# An antibody Fv against an Enterobacterales cytoplasmic protein

An aspartate on one of the target's helices stands out at this site: in the starting design, heavy-chain arginines paired with its charge while a light-chain phenylalanine lay against it. The target is a cytoplasmic protein from Enterobacterales, possibly just one domain of it. However plausible they look, all the structures and binding effects here were computed, not measured.

Target: MTTHNTVPEYYNLESVYDERINPLMQQIIAICREHYMPMVASFAYENCEEKGHCYCTTALTFEGRHIKEFAEATSVIRGDPLFSAFTVMAGVKGQ

Starting Fv: VH: EVQLQQSGAELVRPGASVKLSCTASGFDITYFEMHWVKQRPEQGLEWIGRIIPARGSARYAPKFQDKATITADTSSNTAYLQLSSLTSEDTAVYYCTRLDYYDADYDHYWGQGTTLTVSS VL: DIQMTQTTSSLSASLGDRVTISCRASQDIYSVLNWYQQKPDGTVKLLIYYAKQLQSGVPSRFSGSGSGTDYSLTISNLEQEDIATYFCQQTLRFPFTFGGGTKLEIK

Modelled complex:
């Protein structure tokens, strides 16, 4: 007889994100900004029964290097501002 | 135009509590983090903590864990800093900021500061 | 906690000079560092982010350099409006600590 582990639906990993993921993300962002590399990343760091998911979303865009799919993905993730996570956008102004 | 409008100067007695406010205009605080910074002439700038207004989730520097309470009211687009058990060490200028530490490209905004004086 | 040290608390320079303000971190911060200008009236403005990136609207006479634990802000061709206190801040890890500041006077 085998046992199965199930992962709890509700969780709060904010401290893991802040302490372990965010420092790595800051390094990634620094490299991408230095080289003008577009990116999108999103981490579902919490699922709260009352308020739903919290995402930390980073999206980098640069003039002349706009990625339509990244913008659309970011828009989907931001969605309705009720109970949504915040989204961070960075880039060079312009086209 | 983006602005952070902070409440006026406060003169309070030791042992009291005070609640400072920071009202945002030109953006919705539910999409950002709001931070608080303390400045004393000899001590420079000290990061107090931040709140994620959409969640009410606050995080503090260890020094301020038992001194400060950061809250937000999304309906009034306002962040608050409450300081308890005031002493002369709490005499300072307090700034609210929108400090995007995971994206600091162009949207760092600072309020004008609120002077708090703790005097008998 | 990451300690940020600005060993020079004040310096005096002449109009048109070039000055360099240093900031050292107690550990590698991977260029995750901001520079701020605080005018005498208390207004604070971001100058440089991610160690080297110039904020929009900041004059090009400001520049940032460094890596690892050692960072610098350079101000070329000093102007009267550059009278201010300059702070570094790391935003890699909570708490987001500041350097002690460097007060610049024009003389």
């Amino acid at each position: 007889m085998t046992t199965h582990n199930t992962v709890p639906e509700y969780y709060n990993l904010e401290s893991v994100y802040d302490e372990r993921i965010n420092p790595l993300m800051q390094q990634i962002i620094a490299i991408c900004r230095e080289h003008y590399m577009p990116m999108v990343a999103s981490f579902a760091y919490e699922n709260c029964e009352e308020k739903g998911h919290c995402y930390c979303t980073t999206a980098l865009t640069f003039e002349g290097r706009h990625i339509k799919e990244f913008a659309e993905a970011t828009s989907v993730i931001r969605g309705d501002p009720l109970f949504s996570a915040f989204t961070v956008m960075a880039g060079v102004k312009g086209q | 135009e983006v602005q952070l409008q902070q409440s006026g100067a406060e003169l309070v007695r030791p042992g009291a509590s005070v609640k400072l406010s920071c009202t945002a205009s030109g953006f919705d605080i539910t999409y950002f983090e709001m931070h608080w910074v303390k400045q004393r002439p000899e001590q420079g700038l000290e990061w107090i903590g931040r709140i994620i207004p959409a969640r009410g989730s606050a995080r503090y520097a260890p020094k301020f864990q038992d001194k400060a309470t950061i809250t937000a009211d999304t309906s009034s687009n306002t962040a608050y800093l409450q300081l308890s058990s005031l002493t002369s060490e709490d005499t300072a200028v307090y700034y609210c900021t929108r400090l995007d530490y995971y994206d600091a490209d162009y949207d760092h905004y600072w309020g004008q500061g609120t002077t708090l004086t703790v005097s008998s | 906690d990451i300690q940020m040290t600005q060993t020079t608390s004040s310096l005096s320079a002449s109009l048109g000079d070039r000055v360099t303000i240093s900031c050292r971190a107690s550990q590698d911060i991977y260029s995750v560092l901001n520079w701020y200008q605080q005018k005498p009236d208390g207004t604070v403005k971001l100058l440089i982010y991610y160690a080297k990136q110039l904020q929009s609207g900041v004059p090009s006479r400001f520049s940032g350099s460094g890596s690892g634990t050692d960072y610098s802000l350079t101000i070329s061709n000093l102007e009267q409006e550059d009278i201010a206190t300059y702070f570094c801040q790391q935003t890699l890890r909570f708490p987001f600590t500041f350097g002690g500041g460097t007060k610049l006077e024009i003389k």

Numbering is sequential along each chain, so that aspartate is Asp18. Each mutant was built on the best design so far, the reference, and compared with it.

## CDR-H1 and the light-chain loops

Heavy-chain Y31R replaced a CDR-H1 tyrosine that rested on target Pro81. Introducing it was predicted to raise binding, and it became the reference. The arginine sat near target Arg78, a like charge, which hardly explains a gain. However, the pose shifted: heavy-chain Arg55 gained a hydrogen bond to the target's His53 backbone, while light-chain Tyr49 lost its bond to target Arg33. The benefit may have been indirect.

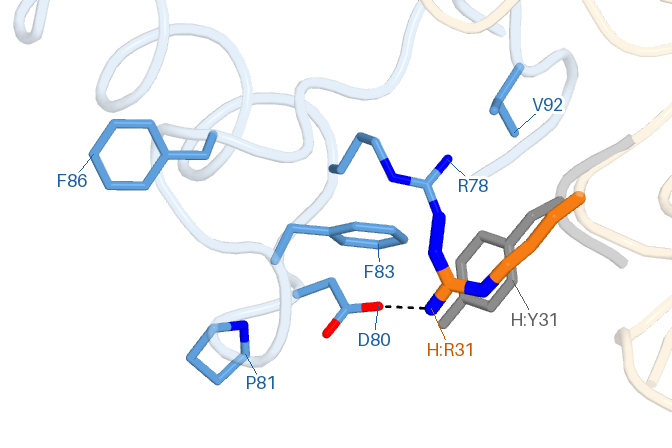
Heavy-chain Y31R near target Arg78, Asp80 and Pro81, with the old side chain gray, the new one orange and target residues blue. Here and below, any dashes link polar atoms that lie close in one sampled model; the text goes by what most predictions agree on, which may be fewer bonds.

Light-chain S31K changed a CDR-L1 serine with no lasting target contact. After this mutation, the Fv showed a large loss in predicted affinity. No reliable pose emerged, leaving the cause unclear.

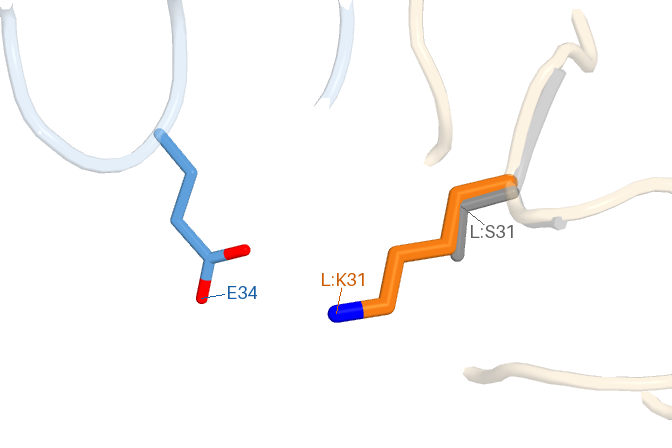
Light-chain S31K with target Glu34.

Light-chain L92I altered the CDR-L3 leucine lying against target Pro23. The mutant was modelled to bind about as strongly as the reference, which stayed in place. Isoleucine kept the contact, so either branching pattern apparently suited the proline ring.

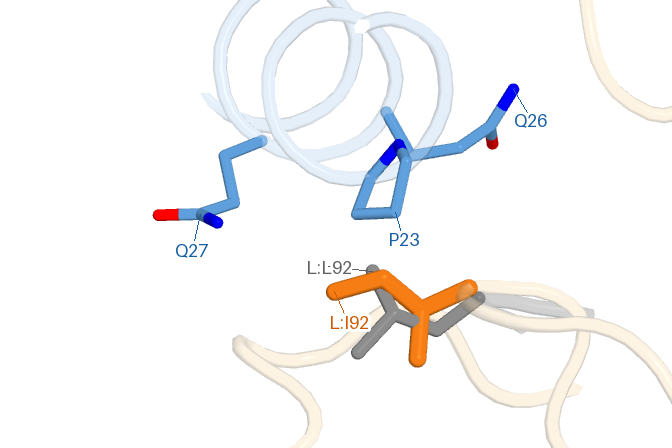
Light-chain L92I with target Pro23, Gln26 and Gln27.

Heavy-chain R31M removed the positive charge beside target Arg78. Introducing it lowered predicted binding. Methionine nestled against Arg78, but the pose moved, and heavy-chain Arg55 lost its contact with target Lys51 and its bond to the His53 backbone. Those losses probably outweighed any relief from repulsion.

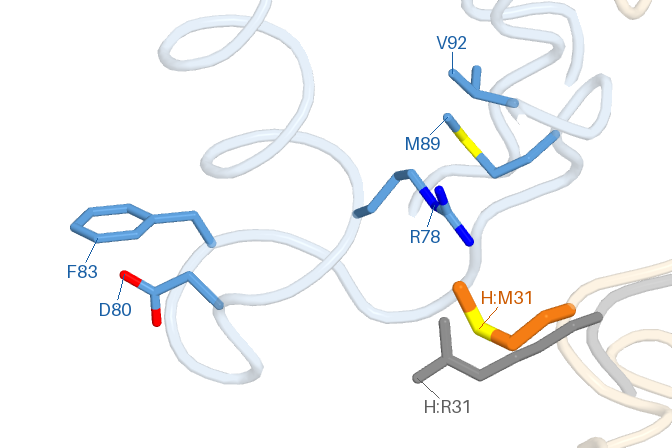
Heavy-chain R31M with target Arg78, Asp80 and Phe83.

Light-chain Y50W enlarged a CDR-L2 tyrosine that hydrogen-bonded to target Gln26 and lay across Ile29, Ala30 and Arg33. Computed affinity then fell far below the reference. The complex could not be modelled with confidence, but tryptophan lacks the hydroxyl and may have been too bulky for this helical surface.

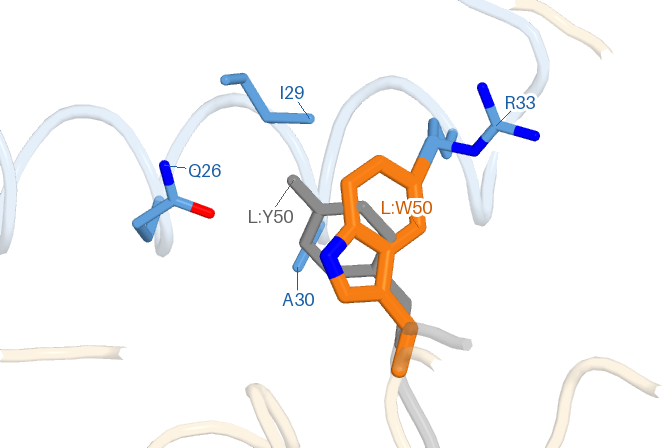
Light-chain Y50W with target Gln26, Ile29, Ala30 and Arg33.

Heavy-chain F32Y added a hydroxyl to a CDR-H1 ring that made no consistent target contact. The mutant was expected to bind about as well as the reference and was not adopted. Tyrosine found no steady partner either.

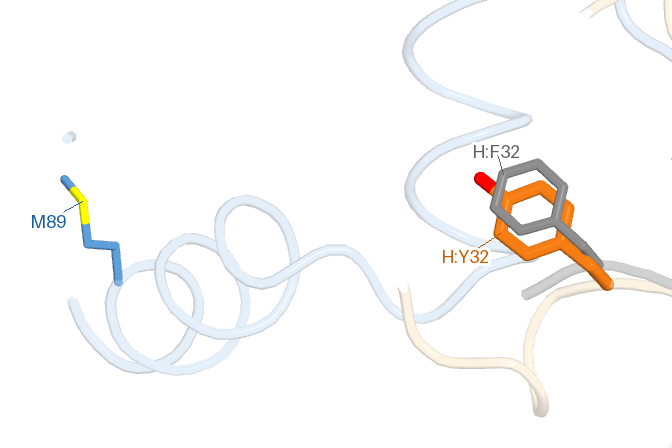
Heavy-chain F32Y with target Met89.

## The helix carrying Gln27 and Arg33

Light-chain Y49L replaced a framework tyrosine that by now only grazed target Arg33. Introducing it raised predicted binding, and it joined heavy-chain Y31R in the reference. Leucine was just as marginal a contact, but light-chain Gln53 now leaned on Arg33 and hydrogen-bonded to it. Removing the ring probably made room for that pairing.

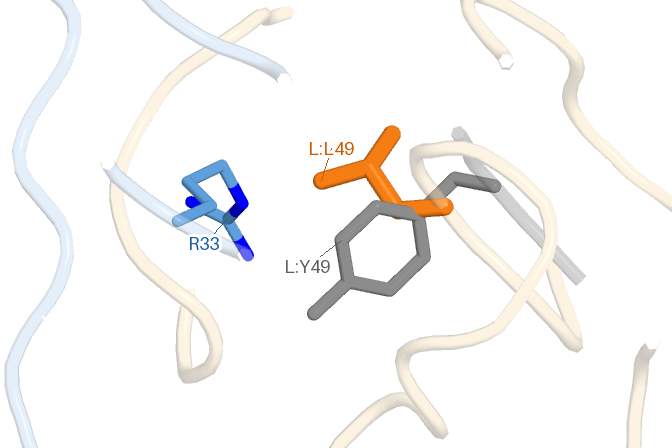
Light-chain Y49L with target Arg33.

Light-chain Y30W swapped the CDR-L1 ring resting on target Gln27. Afterwards, the Fv showed a loss in computed affinity. Tryptophan kept the packing and even added a hydrogen bond to Gln27, so the contacts did not account for the drop.

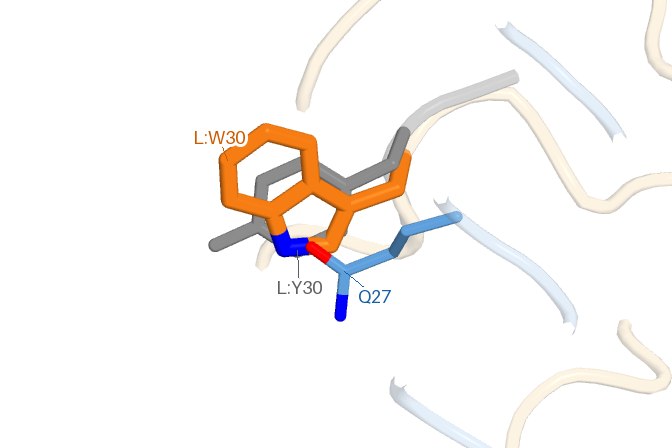
Light-chain Y30W with target Gln27.

## The heavy-chain loops

Heavy-chain R31H changed an arginine that only brushed target Arg78 in this reference. The mutant was predicted to bind less strongly. Histidine's contact was equally faint, but heavy-chain Arg55 lost its bond to the target's His53 backbone, as it had with methionine. Position 31 seemed to act through its effect on CDR-H2.

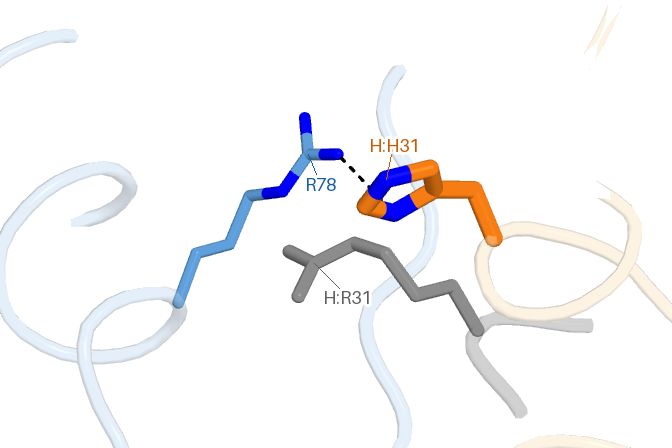
Heavy-chain R31H with target Arg78.

Heavy-chain E33V replaced a CDR-H1 glutamate that had initially touched target Phe86 but no longer held a steady contact. Introducing it left predicted binding essentially intact, and the reference stood. Valine did not engage the target either, suggesting that the charge mattered little.

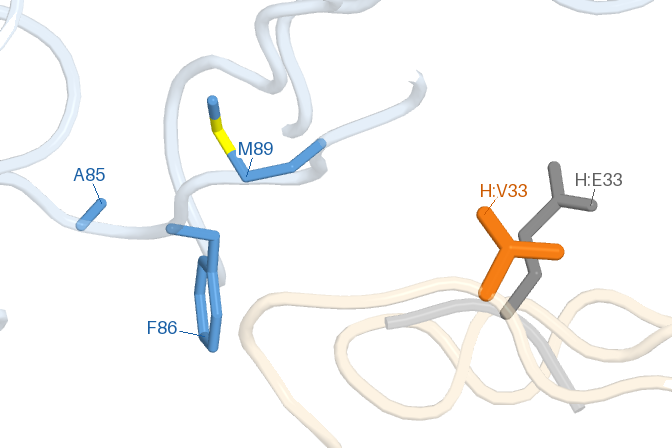
Heavy-chain E33V with target Ala85, Phe86 and Met89.

Heavy-chain I52K put a charge in CDR-H2, where isoleucine scarcely reached target Glu14 and Tyr45. The Fv showed a gain in modelled affinity, and the mutation was carried forward. Lysine lay along Glu14 and formed salt bridges with both Glu14 and Asp18. These acids sit a helical turn apart, and a long, positive side chain probably suited them better than a short hydrocarbon.

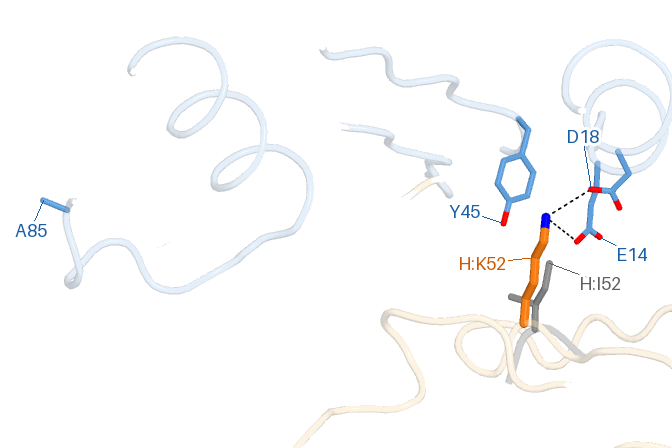
Heavy-chain I52K with target Glu14, Asp18 and Tyr45.

Heavy-chain Y106L trimmed a CDR-H3 tyrosine lying against target Arg33. The mutant was computed to bind about as strongly as the reference and was set aside. Leucine preserved the contact, which apparently did not require an aromatic ring.

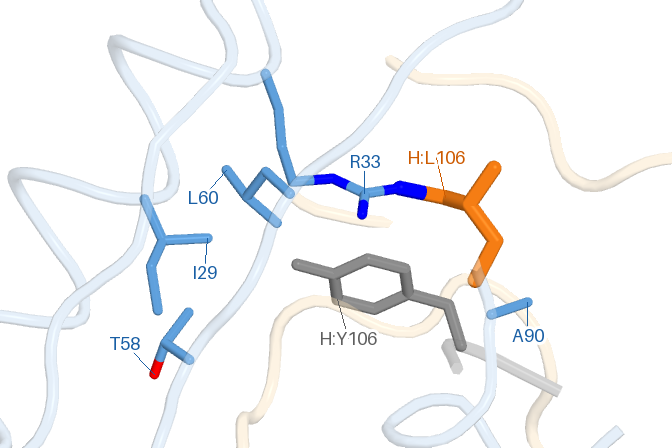
Heavy-chain Y106L with target Ile29, Arg33 and Leu60.

Heavy-chain Y102L changed another CDR-H3 tyrosine, this one touching target Tyr17 and Cys56. Introducing it left predicted binding about level, so the tyrosine stayed. Leucine kept Cys56 and gave up Tyr17, while a backbone hydrogen bond formed with target Thr58, perhaps an even trade.

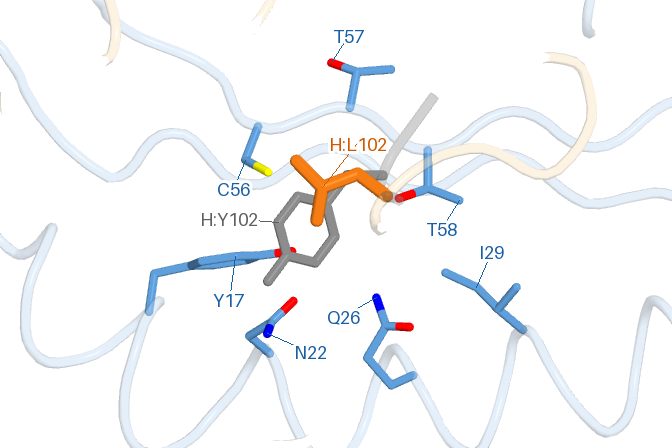
Heavy-chain Y102L with target Tyr17, Cys56 and Thr58.

## Around Pro23, Arg78 and Glu14

Light-chain L92W put a large ring in place of the leucine on target Pro23. Predicted affinity dropped relative to the reference. Tryptophan reached both Pro23 and Gln27, but the pose shifted. Light-chain Tyr50 gained packing against target Gln26, and light-chain Gln53 a bond to the target's Ala30 backbone. Meanwhile, Gln53 stopped packing against target Arg33, and light-chain Arg93 left Pro23. Since isoleucine had been tolerated, bulk was the likely problem.

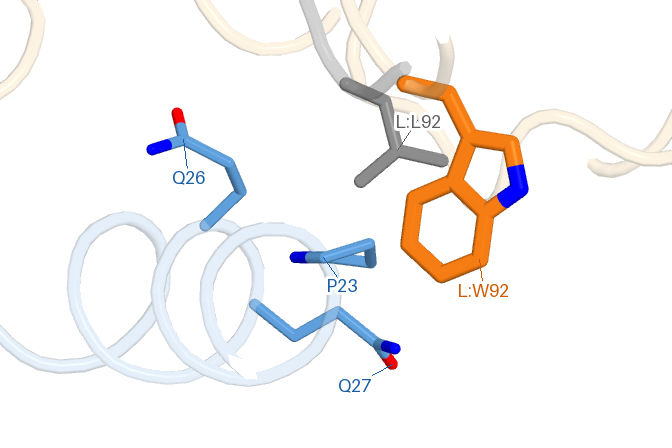
Light-chain L92W with target Pro23, Gln26 and Gln27.

Heavy-chain R31G removed a side chain that now formed a salt bridge with target Asp80 while still sitting near Arg78. The mutant was expected to bind about as strongly as the reference, and arginine was retained. Glycine made no stable contact, but the rest of the interface held. Arginine's attraction and repulsion may have roughly cancelled. Tyrosine, methionine and histidine had perhaps fared worse because the bond from heavy-chain Arg55 to target His53 was missing with each.

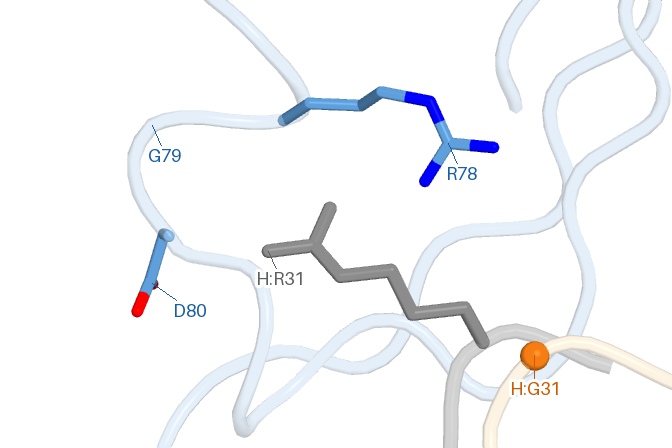
Heavy-chain R31G with target Arg78, Gly79 and Asp80.

Heavy-chain K52P replaced the lysine bridging target Glu14 and Asp18. Introducing it lowered predicted binding. Proline settled against target Phe86, and the pose changed. Heavy-chain Ser57 gained a backbone hydrogen bond to target Glu14, and heavy-chain Arg59 packed against Asp18. However, the lysine's salt bridges were gone, as were those from heavy-chain Arg50 to target Glu14 and from heavy-chain Arg55 to target Glu46. Losing so much charge pairing probably explained the decline.

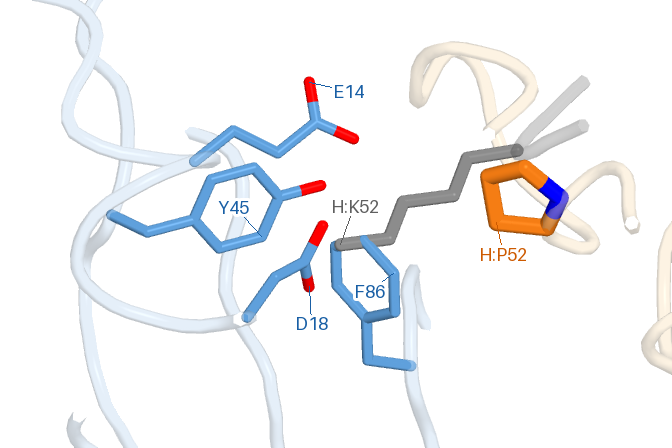
Heavy-chain K52P with target Glu14, Asp18 and Phe86.

## The whole interface

The best design combined heavy-chain Y31R and I52K with light-chain Y49L. It was predicted to bind far better than the starting Fv, though its modelled interface was only moderately confident.

Final Fv: VH: EVQLQQSGAELVRPGASVKLSCTASGFDITRFEMHWVKQRPEQGLEWIGRIKPARGSARYAPKFQDKATITADTSSNTAYLQLSSLTSEDTAVYYCTRLDYYDADYDHYWGQGTTLTVSS VL: DIQMTQTTSSLSASLGDRVTISCRASQDIYSVLNWYQQKPDGTVKLLILYAKQLQSGVPSRFSGSGSGTDYSLTISNLEQEDIATYFCQQTLRFPFTFGGGTKLEIK

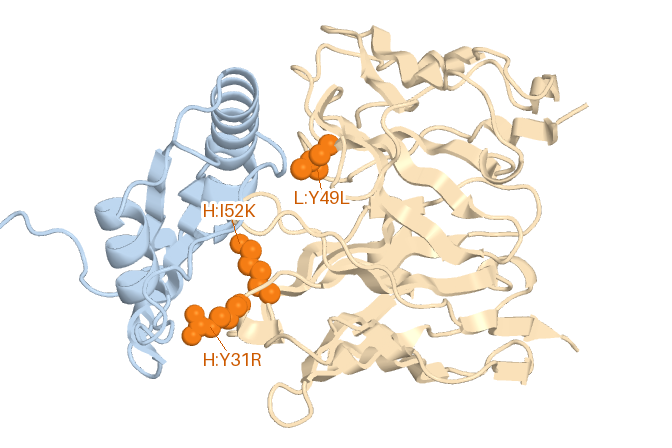
The final complex, with the target pale blue, the Fv pale orange and side chains that differ from the start as orange spheres.

The predictions favored a positively charged CDR-H2 facing the target's acids. Heavy-chain Arg50 and Lys52 paired with target Glu14 and Asp18, and heavy-chain Arg59 with Asp18 and Glu19. Heavy-chain Arg55 reached target Glu46 and the backbone from Lys51 to His53. Of these heavy-chain positions, only 52 was varied, and lysine beat both isoleucine and proline.

Along the target helix from Pro23 to Arg33, the models favored moderate size. On the light chain, that meant tyrosines at 30 and 50, leucine or isoleucine at 92, and leucine at 49, which seemed to let Gln53 reach target Arg33. Heavy-chain 102 and 106 accepted tyrosine or leucine, while heavy-chain 31 did best with arginine or glycine.

The predictions argued against tryptophan at light-chain 30, 50 and 92, lysine at light-chain 31, and tyrosine, methionine or histidine at heavy-chain 31. Above all, they favored keeping CDR-H2's salt bridges and backbone hydrogen bonds, since new contacts elsewhere did not make up for losing them.